# Nanobody variants against an Actinomadura DUF3291 protein

The target was a DUF3291 domain-containing protein from Actinomadura.

Target sequence: MTRFVRFWKDGGGAAGDGPVHVSMNDYLVHRFRDVPRVARAGLRFRRAWPETEGALGLWLATAGDGRRQISVSVWREPADLKLFVHSPSHRQVVRDFRDAGALITTAWTAERLDRRLIWGQAVERLTGALPEARHH

Starting nanobody, numbered sequentially along the chain: QLQLVESGGGLVQPGGSLRLSCEASGFTSSIFLTAWYRQAPGKQRELVAFITPDGSAVYADSVKGRFTISRDNAKNTVYLQMNSLRPEDTAIYYCAKLLPDDSLPGDLYWGKGTPVTVSS

The predicted pose of the binder on its target:
Amino acid sequence: MTRFVRFWKDGGGAAGDGPVHVSMNDYLVHRFRDVPRVARAGLRFRRAWPETEGALGLWLATAGDGRRQISVSVWREPADLKLFVHSPSHRQVVRDFRDAGALITTAWTAERLDRRLIWGQAVERLTGALPEARHH
Amino acid sequence: QLQLVESGGGLVQPGGSLRLSCEASGFTSSIFLTAWYRQAPGKQRELVAFITPDGSAVYADSVKGRFTISRDNAKNTVYLQMNSLRPEDTAIYYCAKLLPDDSLPGDLYWGKGTPVTVSS
């Protein structure tokens, strides 16, 4: 059973009682020496999460030797995620890390903003195999 | 009041051993990872090893098999055991910690460094 070290951060948005949009990035860092800087980039987004438009919450997680870096972002609606993906700060991270690892992205709708529920849904969607098996 | 204090550096002959310590104080939340970096004169600071919260240890190729990173959570201390030391291991060794704690002003904290000299 895979153990995760994970950290939640609330977004600044007001959550209603209804469904939320969830996006998971499952990122496998190629080289161990890149793990601290990839992790730092994630922590910088986490620190800014209360000011991120439409963001309701964020799980950051890691497993194993730290190469597997997981983010689960929770959004009021899909359009808010789209704005974030196109933001200058996100585009810079993509440029800095495009060749540092392999990414699998998954998205779904959760029935409500509930960080424990959403983490359970994320774990169900994680593959048991590492993404590197698909990169060969 | 956040402090990382490295200790255990010094002068040692080639083939010798040293144990570096990084004691943390004032940290009230989880540590994402702890790393040892080193900087030789005229060179850039380089990653030597790091340890994750679940205890996984990772090493630079140049030190693999000779250095061991470990931790004692009861003492808030991370260690670097350095064996079979070589003159090229001469550097100032720095402890660094990545933190997820948003109550702190930064995400990356450095110690002051402890010098290690390996020479006859």

All structures were computed, and every effect on binding was judged from those models rather than measured.

## CDR2 and the CDR3 backbone

Val58Leu lengthened a CDR2 side chain that rested against the target's Phe32 and Asp65. Its predicted effect on binding was negative, and the starting design remained the template. The variant could not be placed reliably on the target, so any explanation was tentative, but a larger hydrocarbon may have fitted poorly beside the charged aspartate.

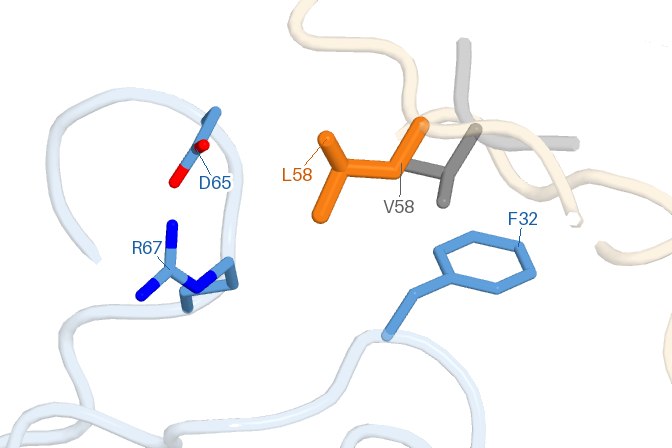
Val58Leu, with the old side chain in gray, the new one in orange, and target residues Phe32, Asp65 and Arg67 in blue. The close-ups each come from a single predicted structure, whose polar contacts are dashed; a bond that most other predictions lack is treated as absent in the text.

Leu104Asp put an acid in CDR3, where the leucine's contact was a backbone hydrogen bond to target Arg47. The swap severely compromised predicted affinity and was dropped. No trustworthy model of the complex emerged, and the original backbone contact did not explain why the side chain mattered so much.

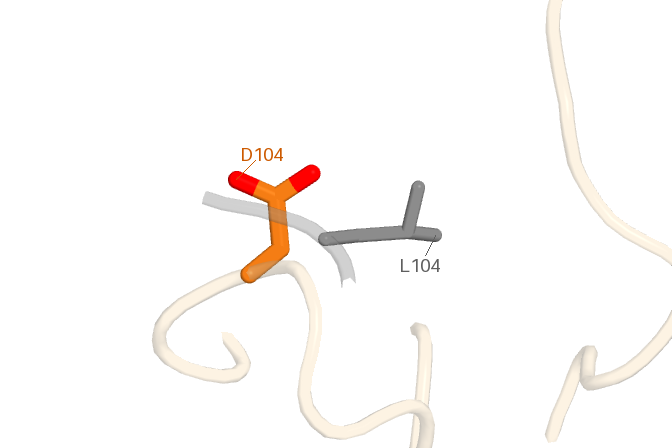
Leu104Asp, with no target residue near enough to be drawn.

Val58Asn replaced the valine lying against target Phe32 and Asp65 with a small amide. This variant showed improved binding in the prediction and became the template. Asn58 still touched both residues and added hydrogen bonds to the backbone and side chain of Asp65. Elsewhere, binder Phe50 met target Gly66, and binder Asp107 packed against target Arg40. Set beside the leucine result, this suggested that the site rewarded hydrogen bonding over extra hydrophobic bulk.

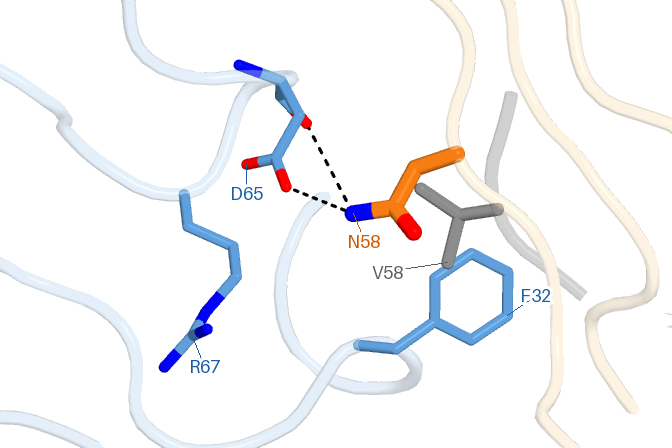
Val58Asn beside target Phe32, Asp65 and Arg67.

## CDR3 along the arginine-rich helix

Gly106Asp added a carboxylate at a position that had no consistent target contact in the template. Following the swap, modelled binding was enhanced, and Asp106 was carried forward. It formed a salt bridge with target Arg40 and a backbone hydrogen bond to target Arg47. Binder Leu104 regained its backbone bond to Arg47, and binder Asp107 reached target Leu43. In exchange, the binder's Phe50, Asp54 and Pro100 gave up, respectively, packing with target Gly66, packing with target Val5 and a backbone bond to target Arg46. Charge pairing with the basic helix probably outweighed these losses.

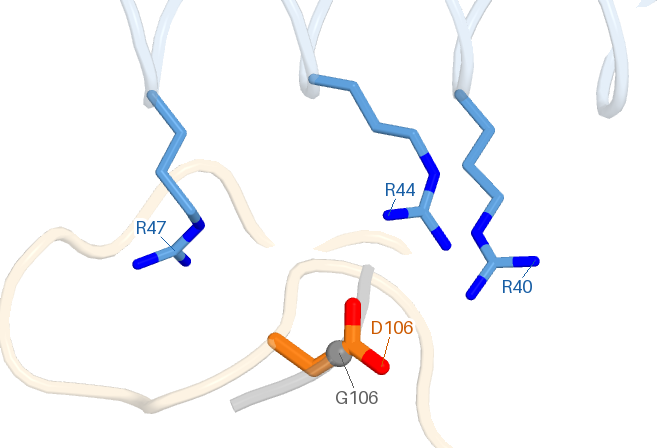
Gly106Asp with target Arg40, Arg44 and Arg47.

Pro100Ile exchanged a CDR3 proline that leaned on target Phe7 and Arg46 for a branched hydrophobic residue. The computed effect on binding was positive, so this variant became the template. Ile100 kept the Phe7 contact and touched target Leu43 instead of Arg46. It plausibly gave better coverage of the nonpolar surface between the strand bearing Phe7 and the helix bearing Leu43.

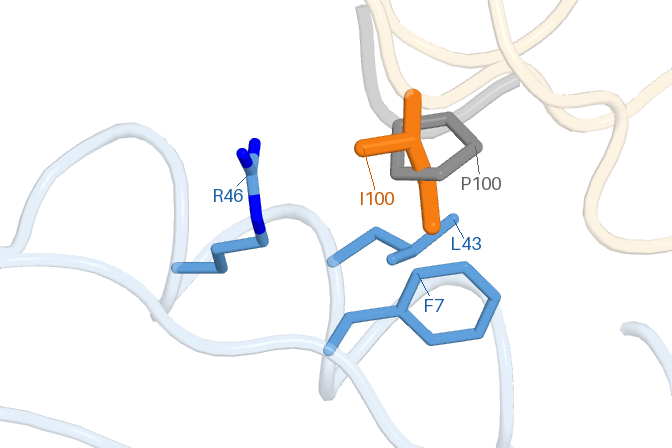
Pro100Ile with target Phe7, Leu43 and Arg46.

Pro105Asp introduced another CDR3 acid, replacing a proline that only grazed target Arg47. The swap left predicted affinity about the same and was not retained. The aspartate stayed at the fringe of Arg47 and formed no salt bridge. Simply placing a negative charge near an arginine was apparently not enough.

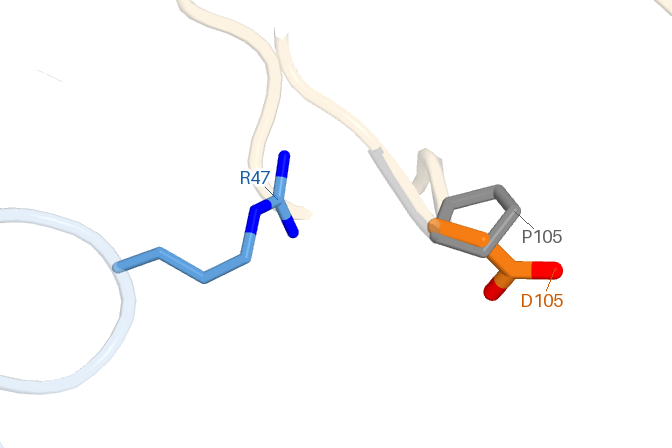
Pro105Asp beside target Arg47.

## CDR1 and the nonpolar face

Leu33Asp placed a charge where the CDR1 leucine sat against target Pro36. The variant showed greatly reduced binding in the prediction, and the template kept its leucine. Its position on the target was too uncertain to assign new contacts. A likely cost was stripping water from a carboxylate next to a proline ring, which could offer no hydrogen-bond donor in return.

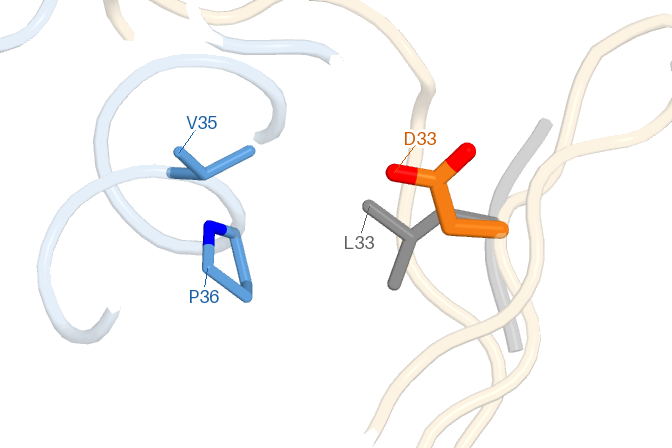
Leu33Asp, laid onto the template's pose, with target Val35 and Pro36.

Phe32Met substituted a flexible thioether for the binder's aromatic ring, which contacted target Phe7, Ala39, Leu43 and Thr62. Following the swap, predicted binding was essentially unaltered, and the template stood. Met32 held on to Phe7 and Leu43 but lost Ala39 and Thr62, while binder Ile100 picked up target Arg46. Hydrophobic character seemed to matter more here than aromaticity.

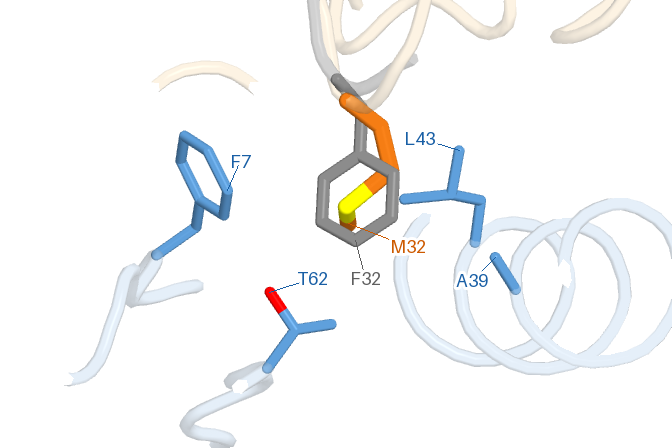
The binder's Phe32Met swap among target Phe7, Ala39, Leu43 and Thr62.

## The CDR3 backbone at target Arg47

Leu104Lys put a positive charge on the residue that made a backbone hydrogen bond to target Arg47. Its modelled effect on binding was neutral, and leucine stayed. The backbone bond survived, and binder Ile100 again gained contact with target Arg46. Since lysine was tolerated where aspartate was not, the loop's shape may have depended on a longer side chain, or on avoiding another acid among its own aspartates.

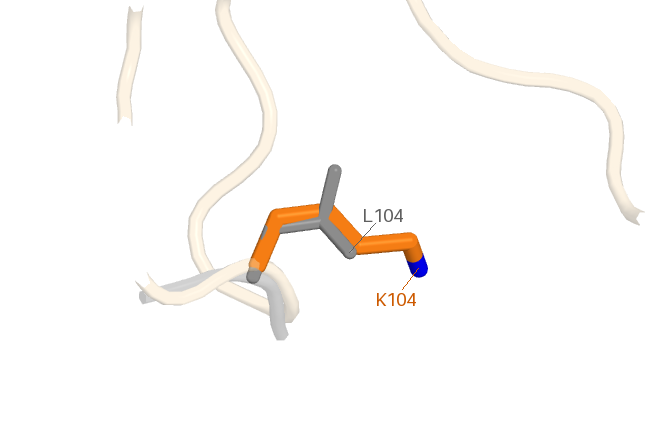
Leu104Lys, with no target residue within drawing range.

## CDR2 between the target's loop and Phe32

Thr52Ile removed a hydroxyl and added hydrocarbon at a residue that only brushed target Gly64, Asp65 and Gly66. The swap boosted predicted affinity and entered the template. Ile52 itself made only marginal contact with target Thr62, Asp65 and Gly66, but binder Phe50 now packed against Asp65, and binder Ile100 against target Arg46. The benefit may have been indirect, through better seating of other side chains, as the isoleucine's own contacts did not account for it.

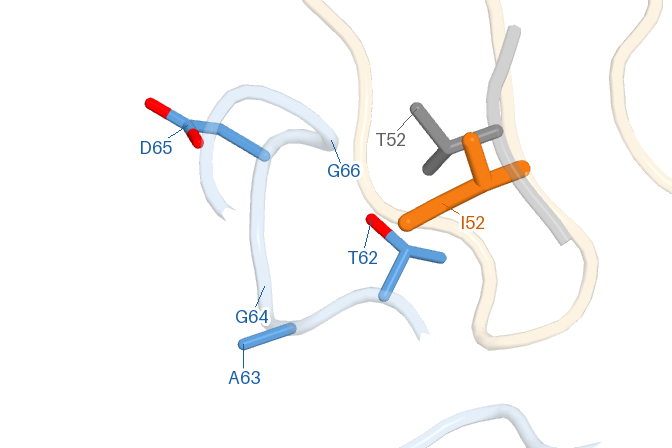
Thr52Ile alongside target Thr62, Ala63, Gly64, Asp65 and Gly66.

Ile52Gln then put a longer, polar side chain in place of the isoleucine skirting target Thr62, Asp65 and Gly66. The variant showed reduced computed binding, so Ile52 was kept. Glutamine made a hydrogen bond to Thr62, but binder Phe50 lost its contact with Asp65. With both threonine and glutamine ranking below isoleucine, this position appeared to prefer a nonpolar residue, even when a hydrogen bond was available.

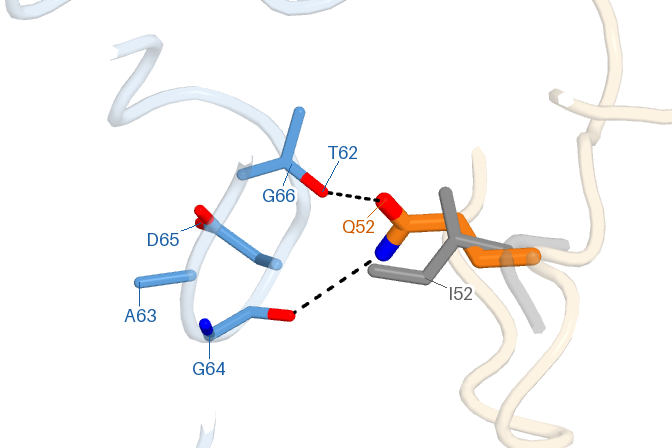
Ile52Gln alongside the target segment from Thr62 to Gly66.

Phe50Glu replaced a CDR2 ring that spanned target Phe32, Val35, Asp65 and Gly66 with an acid. Following this swap, predicted binding was reduced, and the variant was set aside. Glu50 still reached Phe32 and Val35 on the target's helix but no longer touched the loop. Loss of the broad ring and repulsion from Asp65 were both plausible causes.

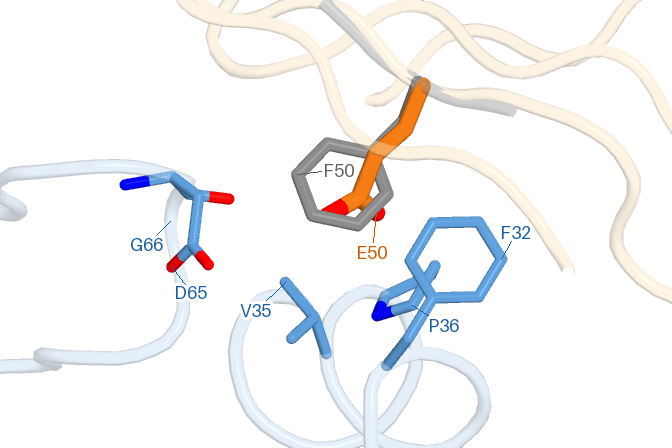
Phe50Glu with target Phe32, Val35, Pro36, Asp65 and Gly66.

Tyr59Arg introduced a positive charge where the tyrosine had only a glancing contact with target Phe32. The expected effect on binding was neutral, and the template was unchanged. Arginine engaged that ring no more closely, suggesting that the position lay at the margin of the interface.

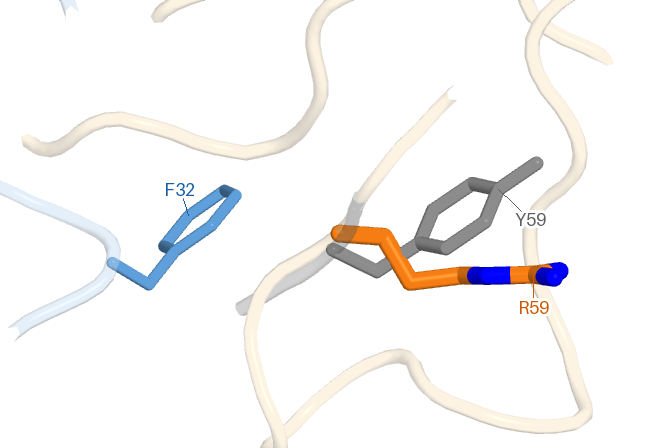
Tyr59Arg near target Phe32.

Tyr59Gln replaced the same tyrosine, at the edge of target Phe32, with an uncharged amide. The swap spared predicted affinity without improving it and was not adopted. Glutamine likewise only skimmed the ring. Similar results for aromatic, basic and neutral polar residues implied that this side chain contributed little.

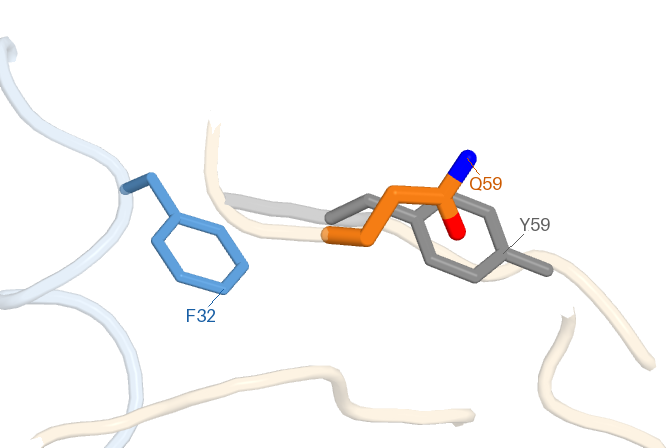
Tyr59Gln near target Phe32.

## The base of CDR3

Leu98Ile moved the branch point of a side chain nestled against target Pro36, Ala39, Arg40 and Leu43. The variant showed roughly unchanged binding in the model, and Leu98 remained. Ile98 retained only Pro36 and Arg40, and the other CDR3 contacts shifted. A backbone bond to target Arg47 passed from binder Asp106 to Asp102, while binder Asp107 left Leu43 and moved its salt bridge from Arg47 to Arg40. This rearrangement may have offset the lost packing.

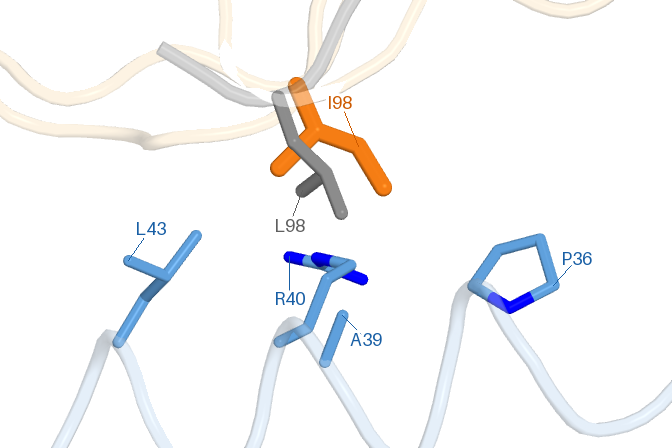
Leu98Ile against target Pro36, Ala39, Arg40 and Leu43.

## The whole interface

The best design was Thr52Ile + Val58Asn + Pro100Ile + Gly106Asp, which ranked far above the start in predicted binding and had a confidently modelled interface.

Final sequence: QLQLVESGGGLVQPGGSLRLSCEASGFTSSIFLTAWYRQAPGKQRELVAFIIPDGSANYADSVKGRFTISRDNAKNTVYLQMNSLRPEDTAIYYCAKLLIDDSLPDDLYWGKGTPVTVSS

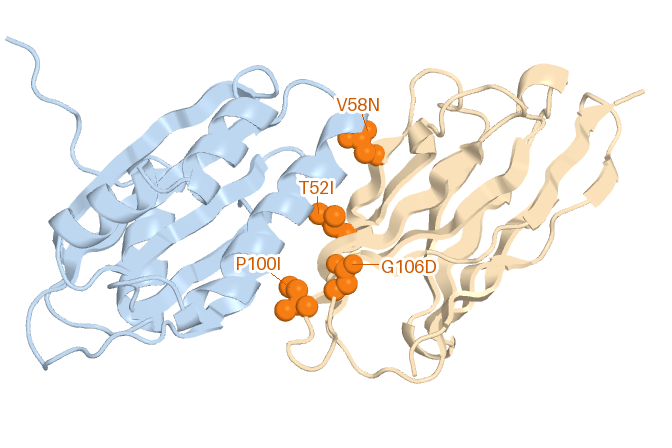
The final complex, with the target in pale blue, the binder in pale orange and the side chains that differ from the start as orange spheres.

The predictions favored a hydrophobic center, with binder Phe32, Leu33, Leu98 and Ile100 covering the target's Phe7, Pro36, Ala39 and Leu43. Methionine at 32 and isoleucine at 98 were tolerated, and isoleucine outranked proline at 100. Alongside, binder Phe50 linked the target's helix to its loop, and framework Leu47, which was never varied, lay against target Phe32, Arg33 and Pro36.

Near the target's loop, the models preferred a nonpolar isoleucine at binder position 52 and a small amide at 58. The hydrogen bonds first seen for Asn58 were absent from the final model, where it simply packed against target Phe32, so their role remained uncertain.

Toward the target's basic residues, the predictions favored CDR3 acids that reached a partner: binder Asp102 paired with target Lys9 and Arg46, Asp106 with target Arg40, and Asp107 with target Arg47. Binder positions 59 and 105 were indifferent to the swaps tried. The changes to avoid, by these predictions, were leucine at 58, glutamine at 52, glutamate at 50 and, above all, aspartate at 33 or 104.